Q: An arginine on a target helix lies against two aromatic rings of an antibody Fv in the starting model. The target is a STAS-like domain-containing protein from Stenotrophomonas.

Target sequence: MGIQMTSPTSSDVFVVHDICPNTTTRPNGLVARRLLRSALRQPNAVTVDLQGVVLTPSFADEFLGVLLVELGEPAFRQAVKIVNVQGASRTLLQQVLARRAAHPFADVAAHNNLHAR

Starting Fv: VH: DVQLQESGPSLVKPSQTLSLTCSVTGDSVTSDYWSWIRKFPGNRLEYMGYVLPSGYVSYNPSLKSRISITRDTSKNQYYLDLNSVTTEDTATYYCANVEGEYWGQGTLVTVSA VL: DIVLTQSPATLSVTPGNSVSLSCRASQSVLTFLHWYQQKSHESPRLLIKYASTLQSGIPSRFSGSGSGTDFTLSINSVETEDFGMYFCQQDLIWQLTFGGGTKLEIK

How should I read the answers?

A: The structures and binding effects are all computed, and only experiments could confirm them. Numbering runs sequentially along each chain. Binder residues carry VH or VL, and the rest belong to the target. Each candidate is built on the running best and compared with it, beginning with the starting Fv.

Q: Would VH S58D be a step backward for this binder?

A: Yes, predicted binding worsens. VH S58, in CDR-H2, hydrogen-bonds to N84 in a target loop. Aspartate may suit that spot less than a neutral hydroxyl, but the candidate has no reliable pose to show why.

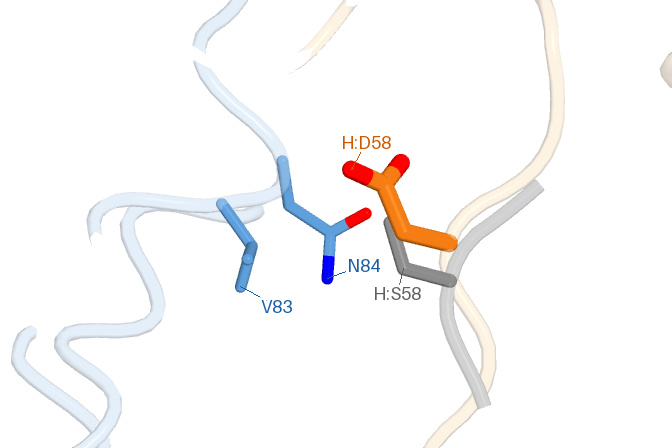
VH S58D beside V83 and N84, with the old side chain gray, the new one orange and target residues blue. Throughout, dashed lines are the polar contacts of just the one model drawn; a bond that most other predictions lack is treated as absent in the text.

Q: Is binding preserved with VH V57T+VL W94G?

A: No, it is predicted to fall. VH V57 has no lasting target contact, while VL W94, in CDR-L3, rests on the strand residues K81 and V83. Losing that ring could matter, but the docking is uncertain and the two effects can't be separated.

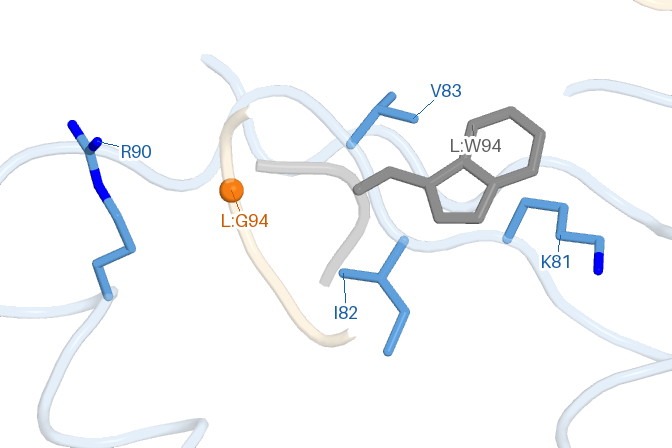
VL W94G, overlaid on the earlier pose, with K81, I82, V83 and R90.

Q: Would VL I93L+VL Q95E help or hurt the interaction?

A: Hurt, the model predicts. In CDR-L3, VL I93 nestles among the target's V85, R90, L93 and Q94, and VL Q95 leans on R90. One mutation moves a branch and the other adds charge, with their new contacts unresolved.

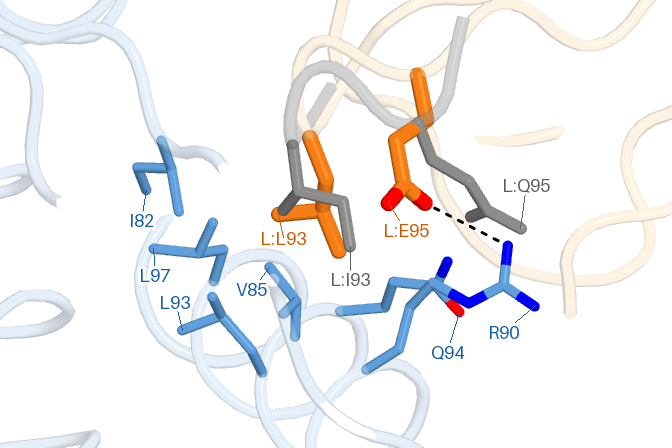
VL I93L+VL Q95E with the target's I82, V85, R90, L93, Q94 and L97.

Q: Does VH S58D+VL I93L set the binder back?

A: Yes, computed binding weakens, and no dependable pose emerges. The mutations alter the N84 hydrogen-bond partner and the side chain facing the R90 helix. VH S58D is unfavorable alone, so this says little about the leucine.

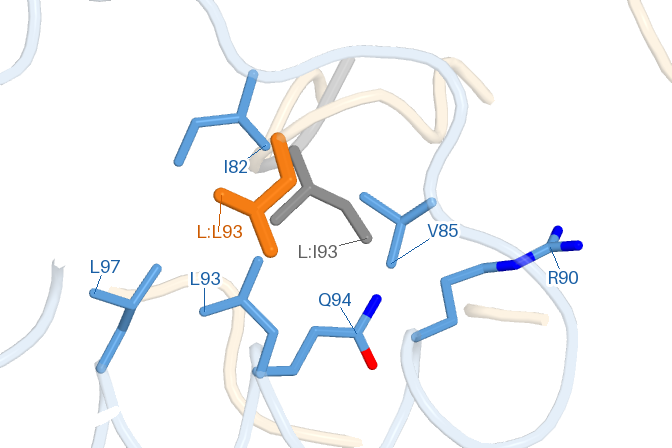
VL I93L, placed on the earlier pose, among the target's I82, V85, R90, L93, Q94 and L97.

Q: Does binding hold up with VH Y33L+VH S54K?

A: No, a reduction is expected. VH Y33, in CDR-H1, hydrogen-bonds to T47, which a leucine side chain cannot do. In CDR-H2, a long charged lysine replaces the small VH S54 against nonpolar V13. Either could be costly, though the candidate's placement is unclear.

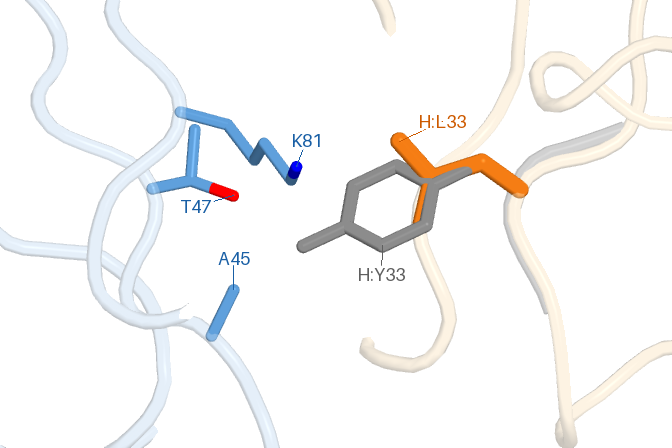
VH Y33L, superimposed on the earlier pose, near A45, T47 and K81.

Q: Is VL L30P+VL F32S a help or a hindrance?

A: A predicted hindrance. In CDR-L1, VL L30 touches E73, A98 and A101, while VL F32 covers E73 and R77, the arginine between the rings. The new contacts are uncertain, but proline and serine presumably offer these helices too little nonpolar surface.

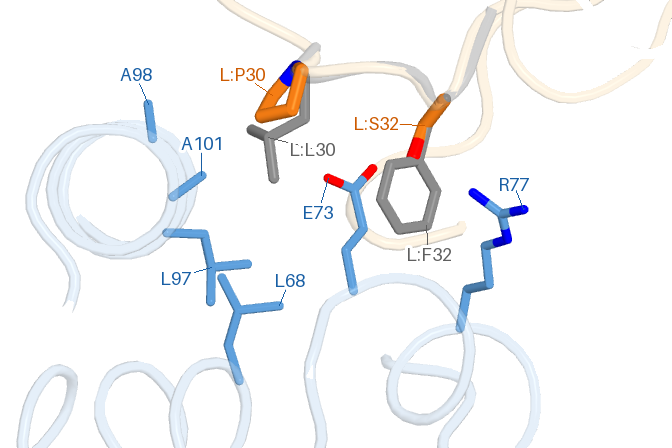
VL L30P+VL F32S, overlaid on the earlier pose, with L68, E73, R77, L97, A98 and A101.

Q: Would VL Q95E alone be a step backward?

A: Yes, modelled binding worsens. The glutamine lies against R90, so an acid looks like a natural partner, yet no trustworthy pose results. R90 already forms a salt bridge with VL D1 in the framework, so another negative charge may add little.

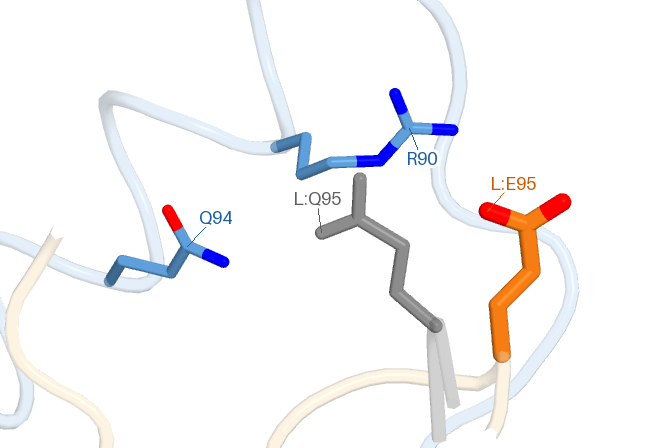
VL Q95E beside R90 and Q94.

Q: Is binding preserved with VH Y33F?

A: No, the prediction is weaker binding. Phenylalanine keeps the ring but lacks the hydroxyl for bonding to T47. That bond may matter in the starting arrangement, although the candidate can't be positioned with confidence.

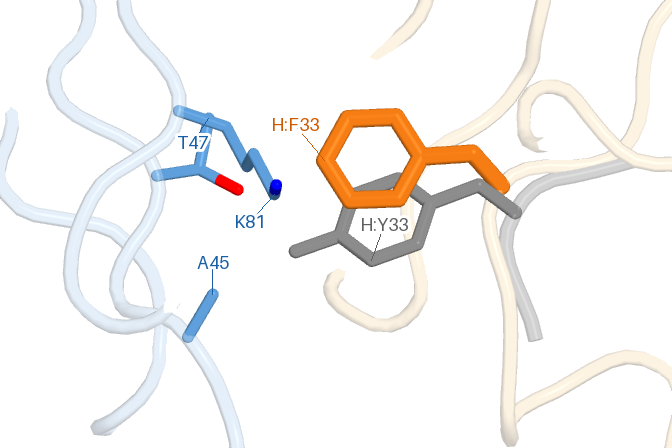
VH Y33F, set on the earlier pose, near A45, T47 and K81.

Q: Would VL T31K+VL Y50E help or hurt?

A: Hurt, by the calculation. VL T31, in CDR-L1, hydrogen-bonds to E73 through both backbone and side chain. VL Y50, in CDR-L2, is the other ring on R77. The new charges complement those residues on paper, but yield no settled pose, perhaps because a close fit counts for more.

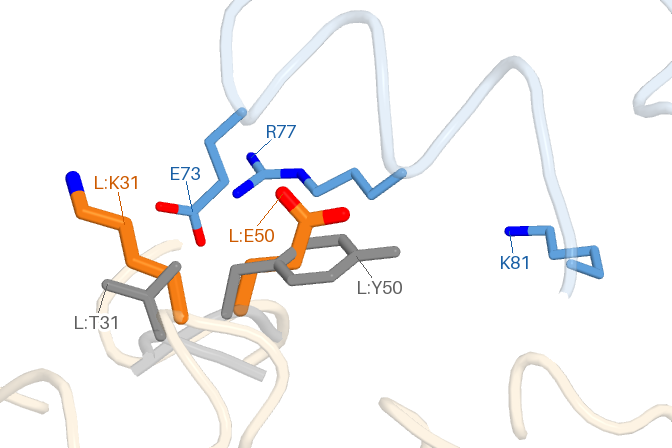
VL T31K+VL Y50E, overlaid on the earlier pose, with E73, R77 and K81.

Q: Does the binder lose ground with VH S58L+VL T31H?

A: Yes, predicted binding drops. Small hydroxyl residues bonded to N84 and E73 give way to bulkier ones. Crowding or lost bonds could be responsible, but the geometry is too uncertain to tell.

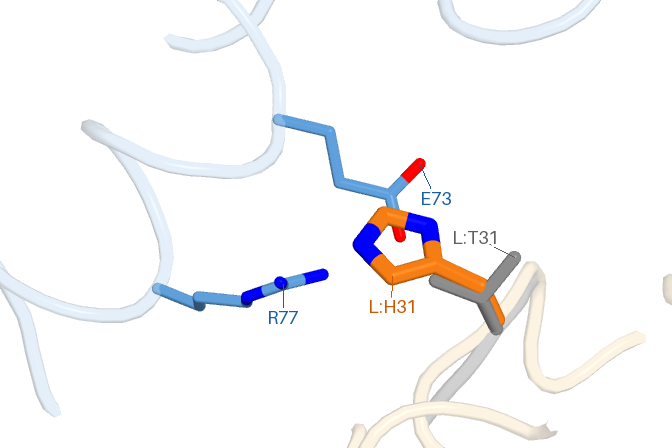
VL T31H, placed on the earlier pose, beside E73 and R77.

Q: Is binding preserved with VH Y56I+VL I93L?

A: Preserved and greatly improved, according to the prediction, and this becomes the running best. In CDR-H2, VH Y56 only grazes V13 and D49, whereas isoleucine sits against V13 and V83, a sensible match for nonpolar strand residues. VL L93 keeps contact with the target's R90, L93 and Q94 but leaves V85.

The binder also shifts. VH E99, in CDR-H3, gains a salt bridge to R77, and VL L30 reaches L97, though VL K49 brings a like charge near R77. VH Y50 leaves V83, and both the VH S58 bond to N84 and the VL D1 bridge to R90 disappear. Better nonpolar fit may explain the gain, but neither mutation can take sole credit.

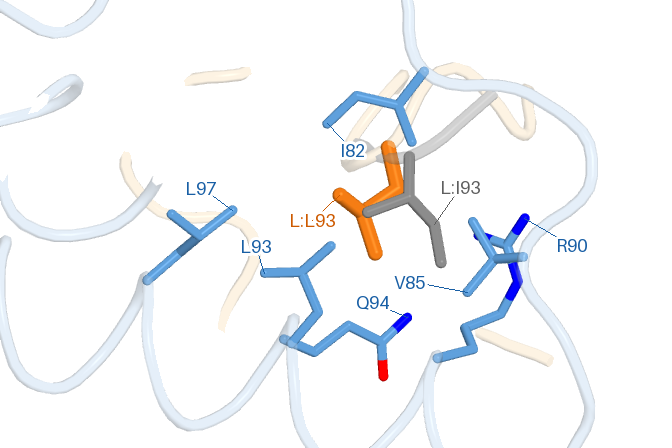
VL I93L with the target's I82, V85, R90, L93, Q94 and L97.

Q: Would VH Y33F+VL W94G help or hurt now?

A: Help, the model says, so both carry forward into the running best. VH Y33 now rests on K81, and phenylalanine does the same without a hydroxyl. VL W94 lies against R77 and K81 and hydrogen-bonds to the backbone of V80. Glycine gives that up and bonds backbone to backbone with I82, perhaps because the loop can approach the strand more closely.

The pose moves again. VH Y50 regains V83, VH S58 regains N84, and the backbone of VL S28 bonds to Q94. R77 loses both its bridge to VH E99 and its unfavorable neighbor VL K49, while VL L30 leaves L68. Both mutations appear in unfavorable candidates built on the starting Fv, so their value seems to depend on context.

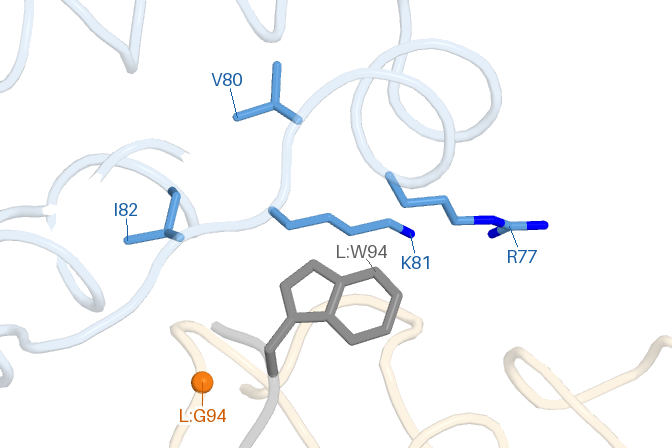
VL W94G with R77, V80, K81 and I82.

Q: Would VL Y50W be a step backward?

A: No, a predicted step forward, and it joins the running best. Tryptophan lies on R77 just as tyrosine does, and its broader ring plausibly gives the arginine more surface and a better cation-pi interaction. The VH S58 bond to N84 is lost, so that bond looks dispensable here.

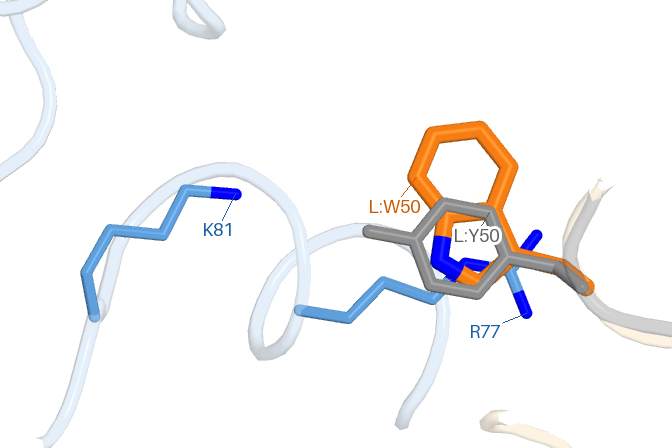
VL Y50W beside R77 and K81.

Q: Is binding preserved with VH S58D+VL Q95E on this background?

A: No, computed binding is reduced. VH S58 only brushes N84, whereas aspartate hydrogen-bonds to its backbone. VL Q95 trades a hydrogen bond with R90 for a salt bridge, staying against it. Meanwhile VH I56 loses V13. That loss, or the cost of stripping water from the acids, may outweigh the new bonds.

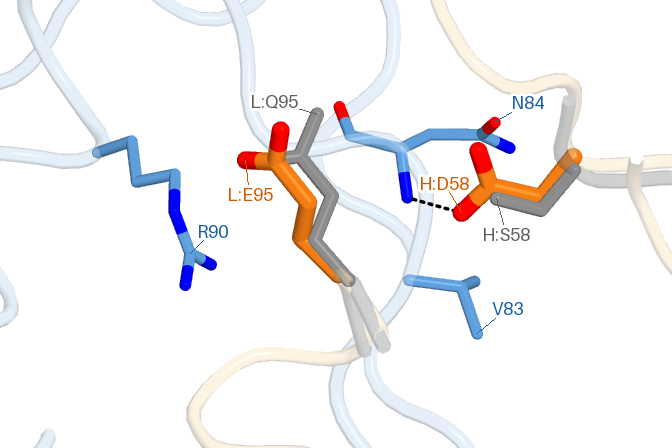
VH S58D+VL Q95E with V83, N84 and R90.

Q: Would VH S31N+VL L93V help or hurt?

A: Hurt badly, in the prediction. VH S31, in CDR-H1, only skims S7, while VL L93 fits among the target's I82, R90, L93 and Q94. The shorter valine may fail to fill that space, but no convincing pose emerges and the asparagine could contribute.

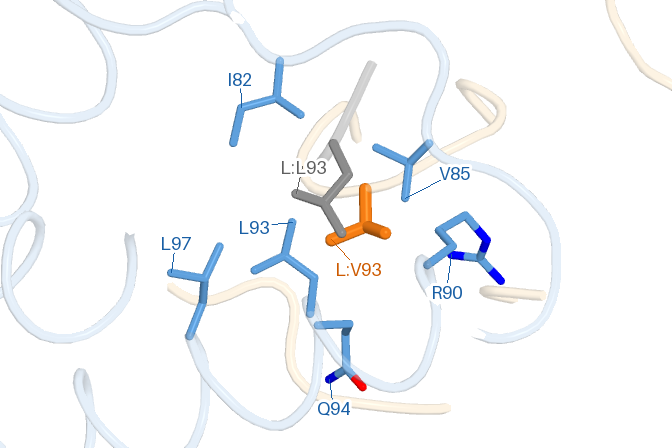
VL L93V, overlaid on the earlier pose, among the target's I82, V85, R90, L93, Q94 and L97.

Q: Does VL F32K move the binder backward?

A: Yes, predicted binding worsens sharply. The phenylalanine lies against R77. Lysine's placement is unresolved, but it removes the ring and probably puts a positive charge beside the arginine. Together with the serine candidate, this suggests that the position favors an aromatic side chain.

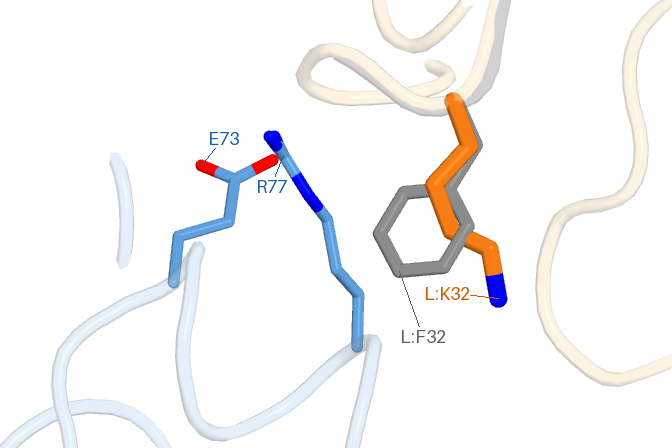
VL F32K, set on the earlier pose, beside E73 and R77.

Q: Does binding hold up with VH S58G+VL T31E?

A: No, a steep fall is predicted, with no reliable pose. VH S58 has only a faint contact with N84, but VL T31 sits against E73 and hydrogen-bonds to both E73 and R77. Glutamate could repel E73 and, like lysine and histidine, may be too large. None of those three mutations appears alone, so this remains an inference.

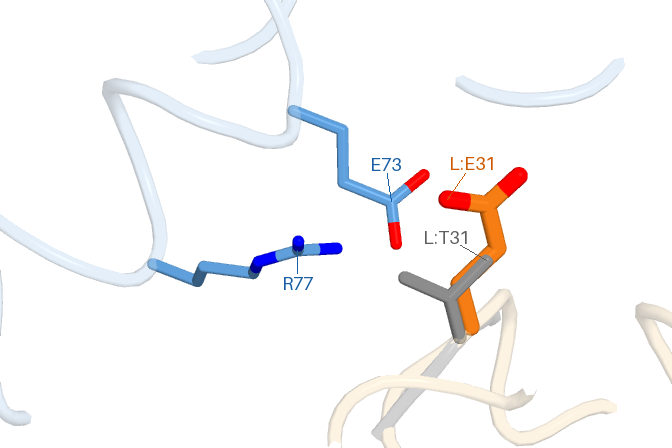
VL T31E, superimposed on the earlier pose, beside E73 and R77.

Q: Which design comes out best overall?

A: The one carrying VH Y33F+VH Y56I+VL Y50W+VL I93L+VL W94G. It is predicted to bind far better than the starting Fv, with moderate confidence in the modelled interface.

Final Fv: VH: DVQLQESGPSLVKPSQTLSLTCSVTGDSVTSDFWSWIRKFPGNRLEYMGYVLPSGIVSYNPSLKSRISITRDTSKNQYYLDLNSVTTEDTATYYCANVEGEYWGQGTLVTVSA VL: DIVLTQSPATLSVTPGNSVSLSCRASQSVLTFLHWYQQKSHESPRLLIKWASTLQSGIPSRFSGSGSGTDFTLSINSVETEDFGMYFCQQDLLGQLTFGGGTKLEIK

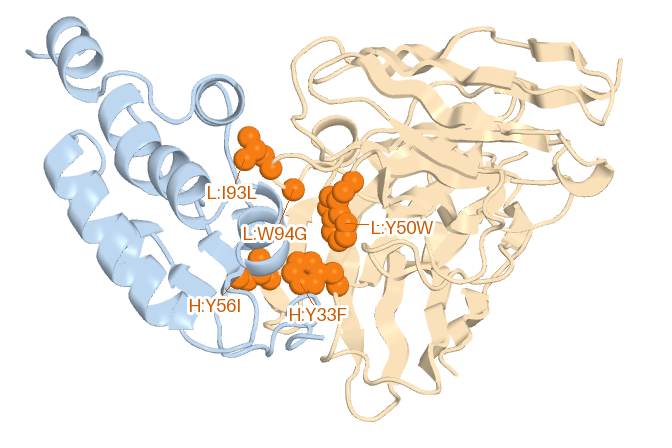
The whole final complex, with the target pale blue, the binder pale orange and side chains that differ from the start as orange spheres.

Q: What does this target want from a binder?

A: The predictions favor aromatic rings against R77, from VL F32 and VL W50, with a small hydrogen-bonding VL T31 at E73. They favor leucines along the helical surface, with VL L30 reaching L97, A98 and A101 and VL L93 between I82 and the R90 helix. Neutral VL Q95 suits R90.

On the strands, the favored design puts nonpolar VH I56 on V13, and VH Y50 and VH L52 on V83. K81 receives the ring of VH F33 and a salt bridge from VH E99, while VL G94 leaves room for a close backbone approach. VH F33 and VL G94 are supported only together, in the shifted pose.

The predictions argue against acids at VH 58 or VL 95 and against lysine at VL 32. More tentatively, they disfavor a shorter side chain at VL 93 or a bulkier one at VL 31. Overall, they favor close nonpolar and aromatic fit over added charge, even where a salt bridge can form.